An asparagine in a loop just past a helix marks this site on small ribosomal subunit protein eS24 from a Candidatus Bathyarchaeota archaeon. The binder is a nanobody, numbered sequentially rather than by an antibody scheme. All structures and shifts in binding here come from computation, not experiment.

Target: MVEAKIVKEVENPLLKRREILFEVPHPRGHTPSVAEAREAVSALKNAPLEAVYVLSLRSMSGRQSSIGRAHVYLSPDYAKIEPEHVRIANLPPQEKKQRKEELKKRKMEMKAKAVGGKK

Starting binder: QVQLVESGGGLVQPGGRLRLSCAASGFTFSTNPMQWYRQSPGTERELVAAIGPSGWFTDYGDSVKGRFTISRDNAKTTVYLEMNSLKPEDTATYYCSAYYDGRTYWGRGTQVTVSS

Predicted structure:
């Protein structure tokens, strides 16, 4: 049986974070979401959710587990350097959808302003 | 300030059950993981269980897997430890723990004694 674990961890002192490779089991026979993996990493590293970001998550054929990469920052303040698209990808599904819609709306507004004239 | 207050300990016979509670305040509870530890005299504290911020993810020490269940109620800012099939080896002071703002916080602990 696969158990959740940190497979590899490298410290990045310049960015005030740990960069980790982790493995999580499929808790109900389904692939965990990025948000679910984020919570597992939060618990494994004993770090608040706002200091944790999952960069990638890939299911492993035949193992009923997923392997992923994450950044665990010293504090939520340092985690603000994480790119916006990564931060959005780590939100719960409903919040993620809302934030993506806000960004699309803002992009359309900026495109309309560029066509309509000089800013 | 961060405060953690454990309760629910007591004296129980082998095979019995107890439910521990840890009331938390002074930090953003719903975005922090929580842990239960235990310690017997002459030993180091050992991790019993961990739970992620929403309660989705849980993890357990090998000696308690299948017998203990950690849970949380974020509306009440409380974490629980349901202990079943208790053994004399489970006799210890049980502590809840949280990591916040660069420091680990501990409660005062609650005593669990399993004895015939």
């Amino acid at each position: 049986m696969v158990e959740a674990k940190i497979v590899k961890e490298v410290e990045n002192p310049l960015l005030k974070r740990r960069e980790i490779l982790f493995e999580v089991p499929h808790p109900r026979g389904h692939t965990p979401s990025v948000a679910e993996a984020r919570e597992a990493v939060s618990a494994l590293k004993n770090a608040p959710l706002e200091a944790v970001y999952v960069l990638s998550l890939r299911s492993m054929s035949g193992r009923q587990s997923s392997i992923g990469r994450a950044h665990v920052y010293l504090s939520p303040d340092y985690a603000k350097i994480e790119p916006e698209h990564v931060r959005i990808a780590n939100l719960p599904p409903q919040e993620k959808k809302q934030r993506k819609e806000e960004l699309k709306k803002r992009k359309m507004e900026m495109k309309a302003k560029a066509v309509g004239g000089k800013k | 300030q961060v405060q953690l207050v454990e309760s629910g300990g007591g004296l129980v016979q082998p095979g019995g059950r107890l439910r521990l509670s840890c009331a938390a305040s002074g930090f953003t509870f719903s975005t922090n993981p929580m842990q239960w530890y235990r310690q017997s005299p002459g030993t180091e504290r050992e991790l019993v269980a961990a739970i992620g911020p929403s309660g989705w993810f849980t993890d357990y020490g090998d000696s308690v897997k299948g017998r203990f269940t950690i849970s949380r109620d974020n509306a009440k800012t409380t974490v629980y430890l349901e202990m079943n099939s208790l053994k004399p080896e489970d006799t210890a002071t049980y502590y809840c723990s949280a990591y916040y703002d660069g420091r680990t916080y501990w409660g005062r602990g609650t005593q669990v004694t399993v004895s015939s």

That asparagine, target Asn46, initially hydrogen-bonds with binder Gln35. The binder's CDR2 lies along the helix, from target Glu36 to Leu44, while CDR1 reaches target Leu49 and Glu50.

## Variant 1: Ile51 and Pro53

Predicted binding after Ile51→Ser and Pro53→Val deteriorates sharply. In CDR2, Ile51 only grazes target Ala43, while Pro53 rests against target Glu39, Ser42 and Leu49. The variant finds no reliable placement. Losing proline's rigidity or isoleucine's hydrophobic bulk could each unsettle the loop.

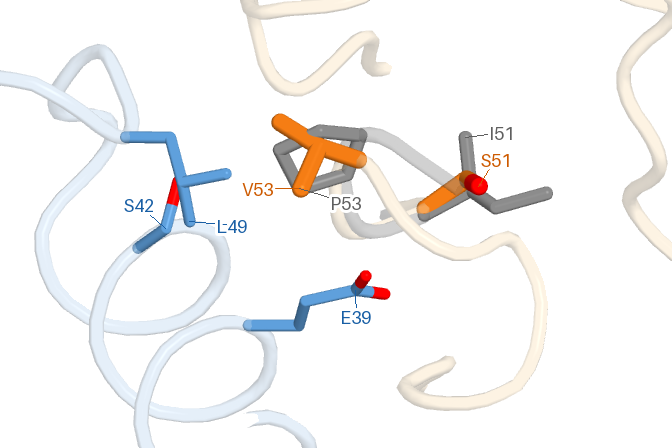
Pro53→Val and Ile51→Ser overlaid on the earlier pose, with old side chains gray, new ones orange, and target Glu39, Ser42 and Leu49 blue. Each close-up shows one of several predicted models, with close polar atoms joined by dashes; the text counts only contacts that most of the models share.

## Variant 2: Gly55 and Phe57

Summary for Gly55→Val with Phe57→Trp: a large predicted setback. Phe57 of CDR2 covers a nonpolar patch of target Ala4, Ala40, Ala43 and Leu44; Gly55 skims target Glu39. No dependable pose emerges. Tryptophan may be too large, or valine may strain the turn.

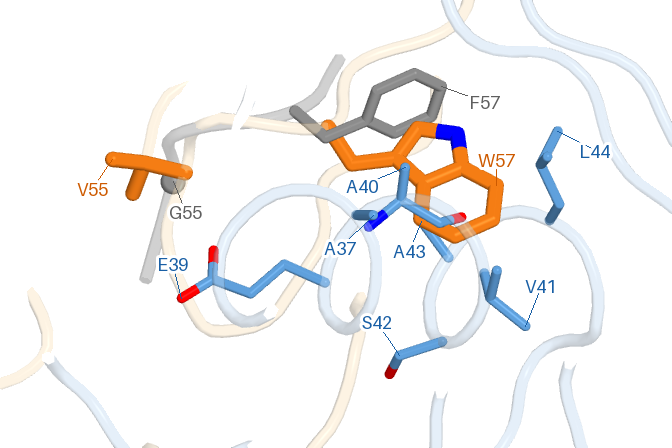
Phe57→Trp and Gly55→Val overlaid on the earlier pose, by target Glu39, Ala40, Ala43 and Leu44.

## Variant 3: Asp59 and Thr104

In the Asp59→Val, Thr104→Asn variant, the binder's modelled hold is stronger. CDR2 position 59 only brushes target Leu44, before and after. In CDR3, Asn104 hydrogen-bonds to target Asn46, where threonine had no steady contact. Binder Trp56 gains packing and a hydrogen bond with target Glu39, while binder Pro33 loses target Ala43. Pairing amides and removing a charge near leucine could both help. Both changes carry forward.

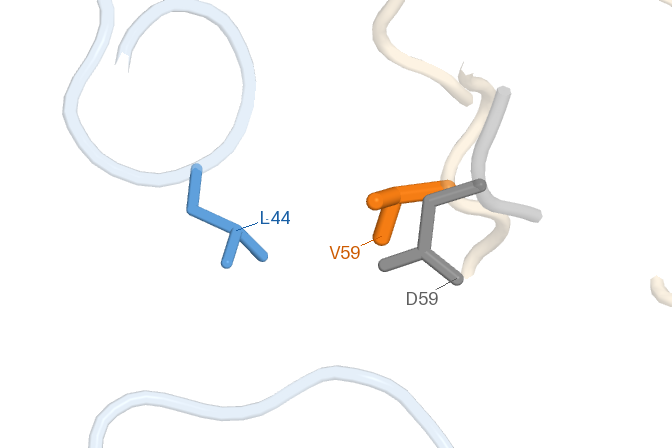
Asp59→Val beside target Leu44.

## Variant 4: Pro33 and Phe57

Following Pro33→Val and Phe57→Leu, predicted binding is greatly reduced. Pro33 of CDR1 nestles against target Ser42, Asn46 and Ala47, and Phe57 spans the alanine-rich patch. The variant cannot be placed with confidence. Both replacements are hydrophobic, suggesting that shape matters too.

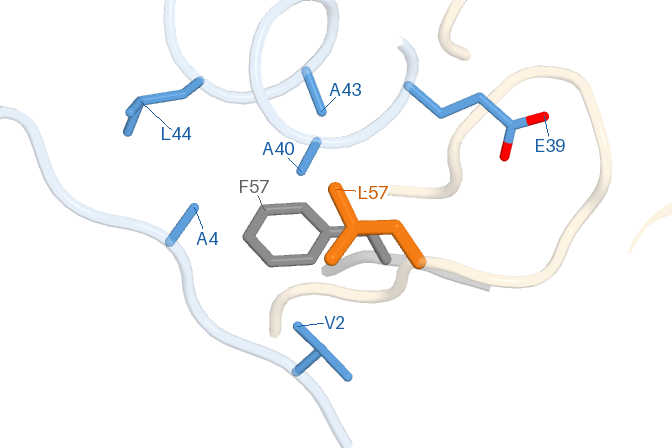
Phe57→Leu near target Ala4, Ala40, Ala43 and Leu44.

## Variant 5: Gly55 and Tyr99

When Gly55→Arg and Tyr99→Glu are applied, binding should weaken considerably. In the running best, Tyr99 of CDR3 leans on target Asn46 and hydrogen-bonds to the backbone of target Leu74. Glutamate lacks both the ring and the hydroxyl donor. Arginine might be expected to suit nearby target Glu39, yet no convincing pose results.

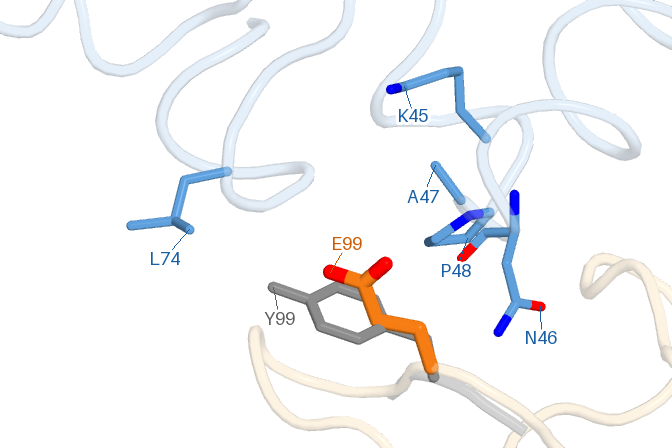
Tyr99→Glu near target Asn46 and Leu74.

## Variant 6: Tyr100

The binder bearing Tyr100→His is predicted to outperform the running best. Neither side chain at this CDR3 position touches the target consistently, so contacts do not explain the gain. His100 is kept.

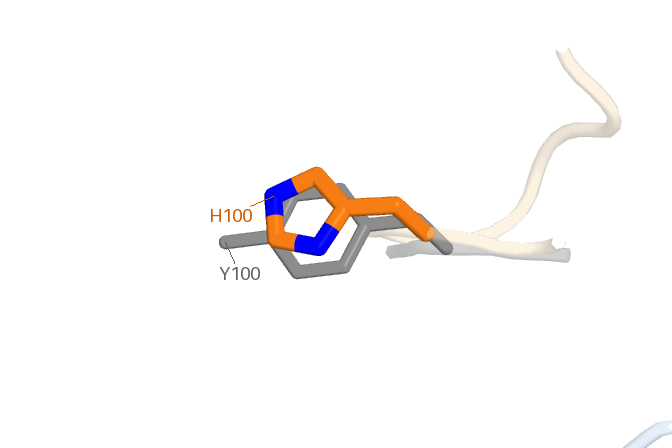
Tyr100→His, with no target residue close enough to draw.

## Variant 7: Pro33

Computed binding after Pro33→Gly deteriorates markedly. A backbone hydrogen bond to target Ser42 replaces the ring's packing against Ser42, Asn46 and Ala47. The binder shifts, and its Thr31 stops packing against target Glu50. The new bond apparently cannot compensate for proline's fit and stiffness.

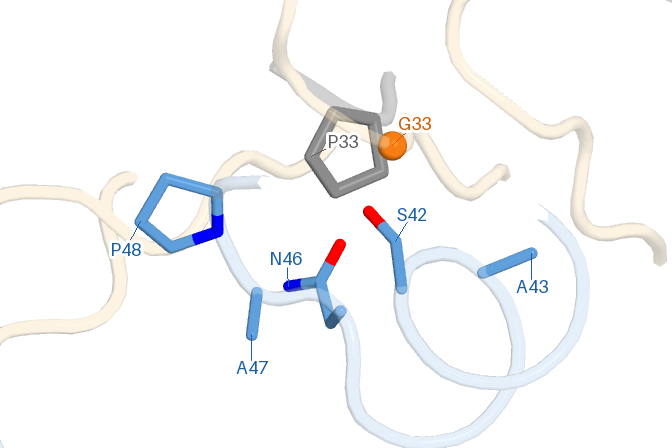
Pro33→Gly near target Ser42, Asn46 and Ala47.

## Variant 8: Pro33

Summary for Pro33→Leu: a major setback in predicted binding. Leucine offers more nonpolar surface to target Ser42, Asn46 and Ala47, but the binder has no credible pose. Since glycine also fares poorly, the position seems to need proline's particular geometry.

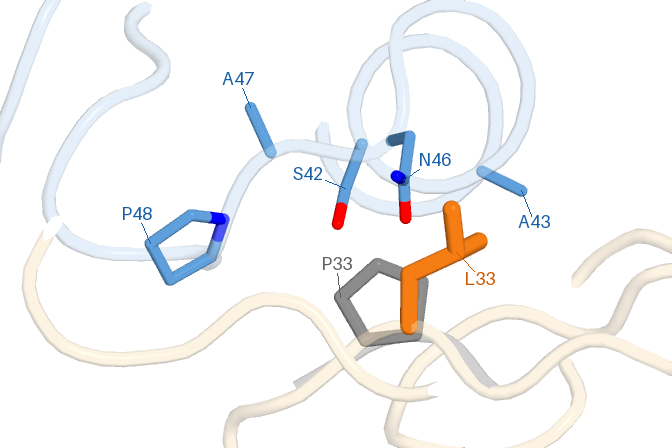
Pro33→Leu overlaid on the earlier pose, by target Ser42, Asn46 and Ala47.

## Variant 9: Ala50 and Gly102

In the Ala50→Gln, Gly102→Met variant, the binder's predicted grip is firmer. Ala50 of CDR2 scarcely reaches target Ala43, whereas the longer glutamine hydrogen-bonds to its backbone. In CDR3, methionine lies against target Leu74 and Ser75, where glycine made no lasting contact. Either addition could account for the gain, and both join the running best.

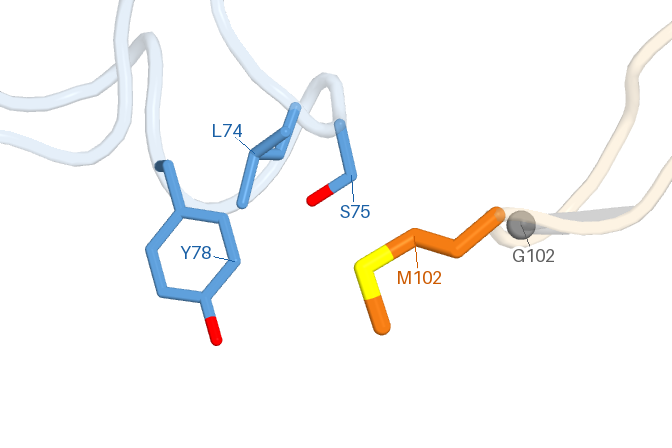
Gly102→Met near target Leu74, Ser75 and Tyr78.

## Variant 10: Pro53 and Gly55

Following Pro53→Arg and Gly55→Asn, modelled binding is much reduced. Both positions border target Glu39, but offering it a positive charge and an amide yields no trustworthy pose. Proline's packing against target Glu39, Ser42 and Leu49, or glycine's backbone freedom, may matter more.

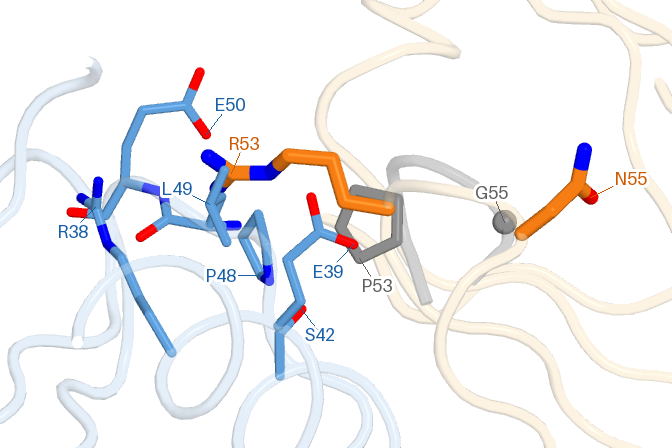
Pro53→Arg and Gly55→Asn overlaid on the earlier pose, by target Glu39, Ser42 and Leu49.

## Variant 11: Phe57

When Phe57→Val is applied, the hold on the target should weaken substantially. Valine keeps target Ala40 and Ala43 and adds Glu39, but loses Ala4 and Leu44. Binder Pro53 slips off target Glu39, while binder Trp56 and Tyr99 pick up target Val2 and Asn46, respectively. A short, branched side chain seems a poor substitute for a broad ring on this patch.

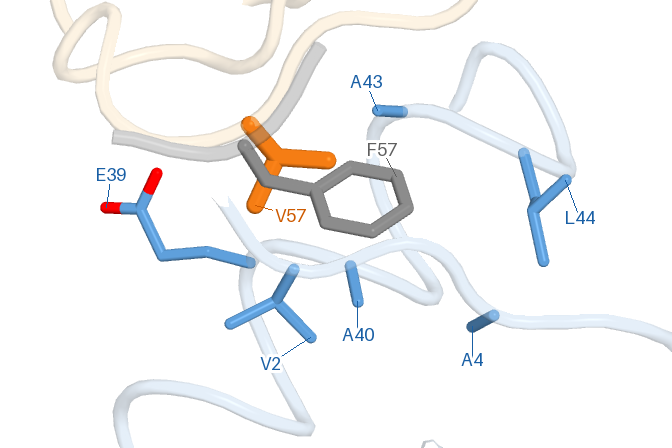
Phe57→Val near target Ala4, Glu39, Ala40, Ala43 and Leu44.

## Variant 12: Pro33

The binder bearing Pro33→Tyr is expected to fall far short of the running best. Proline's seat against target Ser42, Asn46 and Ala47 gives way to an uncertain pose. A large aromatic ring probably neither fits there nor restrains the backbone as proline does.

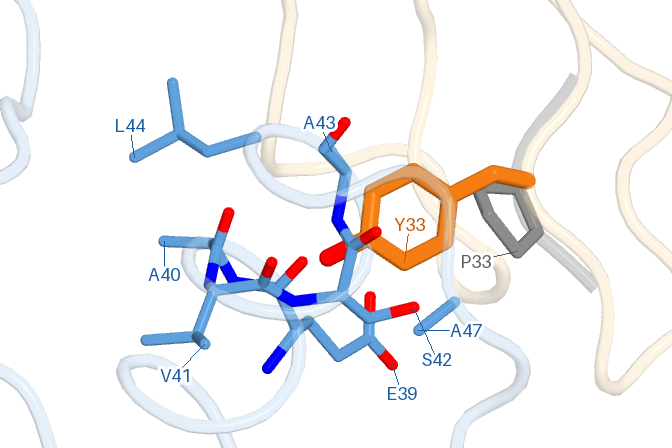
Pro33→Tyr overlaid on the earlier pose, by target Ser42, Ala43 and Ala47.

## Variant 13: Pro33 and Phe57

Predicted binding after Pro33→Arg and Phe57→Asn deteriorates steeply. A long, charged side chain replaces the compact ring by target Ser42, and an amide replaces the aromatic cover of the target's alanines. No reliable pose remains, and either mismatch might suffice.

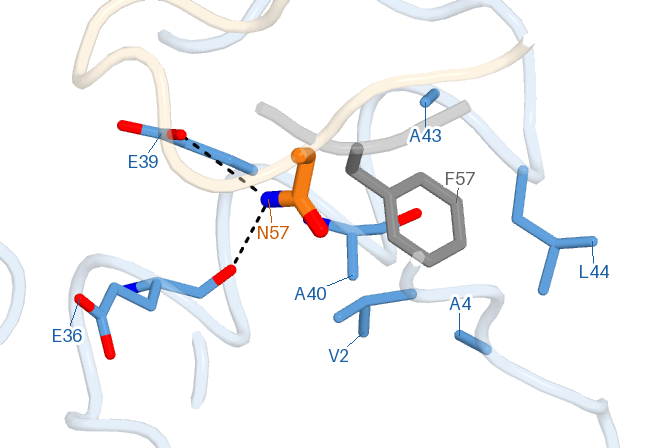
Phe57→Asn near target Ala4, Ala40, Ala43 and Leu44.

## Variant 14: Pro53 and Phe57

Summary for Pro53→Leu with Phe57→Leu: a severe computed setback. The two rings normally contact the target's helix, at Glu39 and Ser42 and at Ala40, Ala43 and Leu44. With leucines, the placement is unresolved, again suggesting that hydrophobicity alone is insufficient.

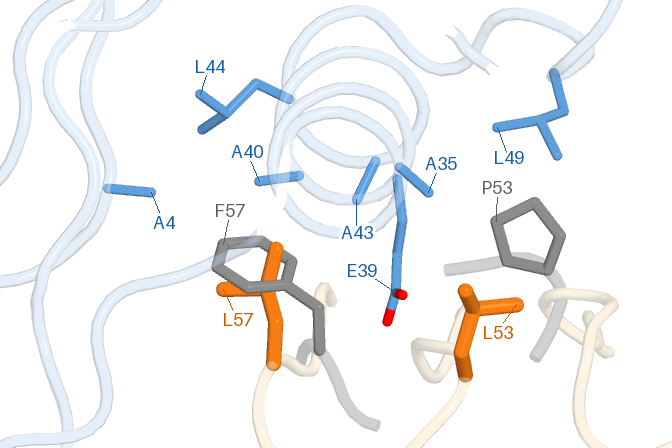
Phe57→Leu and Pro53→Leu near target Glu39, Ala40, Ala43 and Leu49.

## Variant 15: Pro33 and Gly52

In the Pro33→Met, Gly52→Ile variant, the binder's predicted hold is far weaker. Gly52 of CDR2 lightly touches target Glu39 and Ala43, and the variant has no dependable pose. Isoleucine may crowd the helix, but losing Pro33 could explain the result by itself.

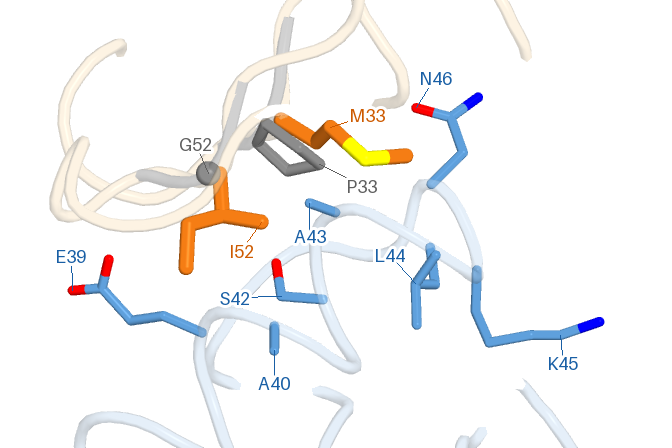
Pro33→Met and Gly52→Ile overlaid on the earlier pose, by target Glu39, Ser42, Ala43 and Asn46.

## Variant 16: Gly52

Following Gly52→Ala, predicted binding is enhanced. A glancing contact becomes packing against target Glu39. Binder Tyr99 gains packing on target Asn46, although binder Phe57 loses target Leu44. One methyl group seems to fill a small gap, and Ala52 is retained.

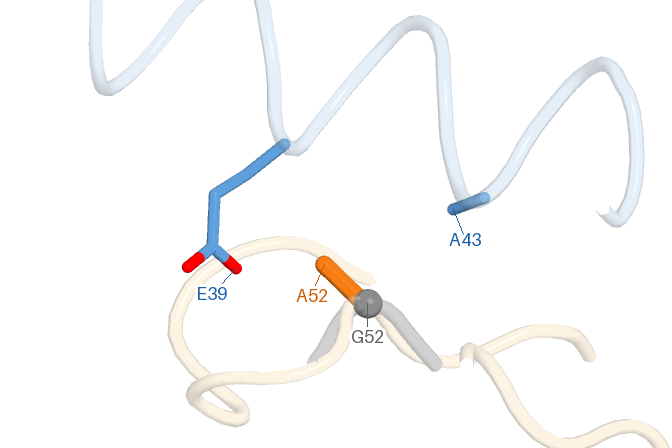
Gly52→Ala beside target Glu39 and Ala43.

## What the target asks of a binder

The best design carries Ala50→Gln, Gly52→Ala, Asp59→Val, Tyr100→His, Gly102→Met and Thr104→Asn. It is predicted to bind far better than the starting binder, with a confidently modelled interface.

Final binder: QVQLVESGGGLVQPGGRLRLSCAASGFTFSTNPMQWYRQSPGTERELVAQIAPSGWFTVYGDSVKGRFTISRDNAKTTVYLEMNSLKPEDTATYYCSAYHDMRNYWGRGTQVTVSS

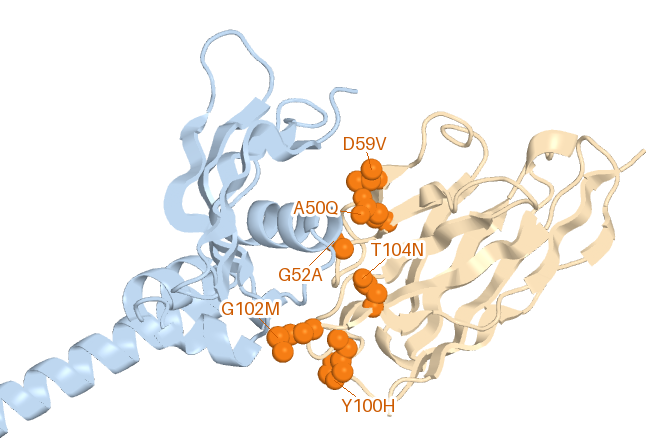
The final complex, with the target pale blue, the binder pale orange, and side chains that differ from the start as orange spheres.

The predictions favor close-fitting rings against the target's helix and the loop after it: binder Pro33 against Ser42, Ala43, Asn46 and Ala47, and binder Phe57 over Ala4, Ala40 and Ala43. Single changes support both. They also favor keeping binder Pro53, Gly55 and Tyr99, though these change only in pairs.

Around this core, the favored design surrounds target Asn46 with binder Gln35, Asn104 and Tyr99, and offers the backbone of target Ala43 a hydrogen bond from binder Gln50. Target Glu39 takes packing from the binder's small Ala52 and a hydrogen bond from its Ser54, and target Leu74 meets nonpolar Met102. Binder Thr31 and Lys65, never varied, keep hydrogen bonds to target Leu49 and Glu50 and a salt bridge to target Glu3, respectively.

The predictions argue against replacing Pro33 with anything tried, shrinking Phe57, or trading a fitted residue for an arginine merely because a glutamate is near. They favor modest additions where the binder has little contact, with the central rings left in place.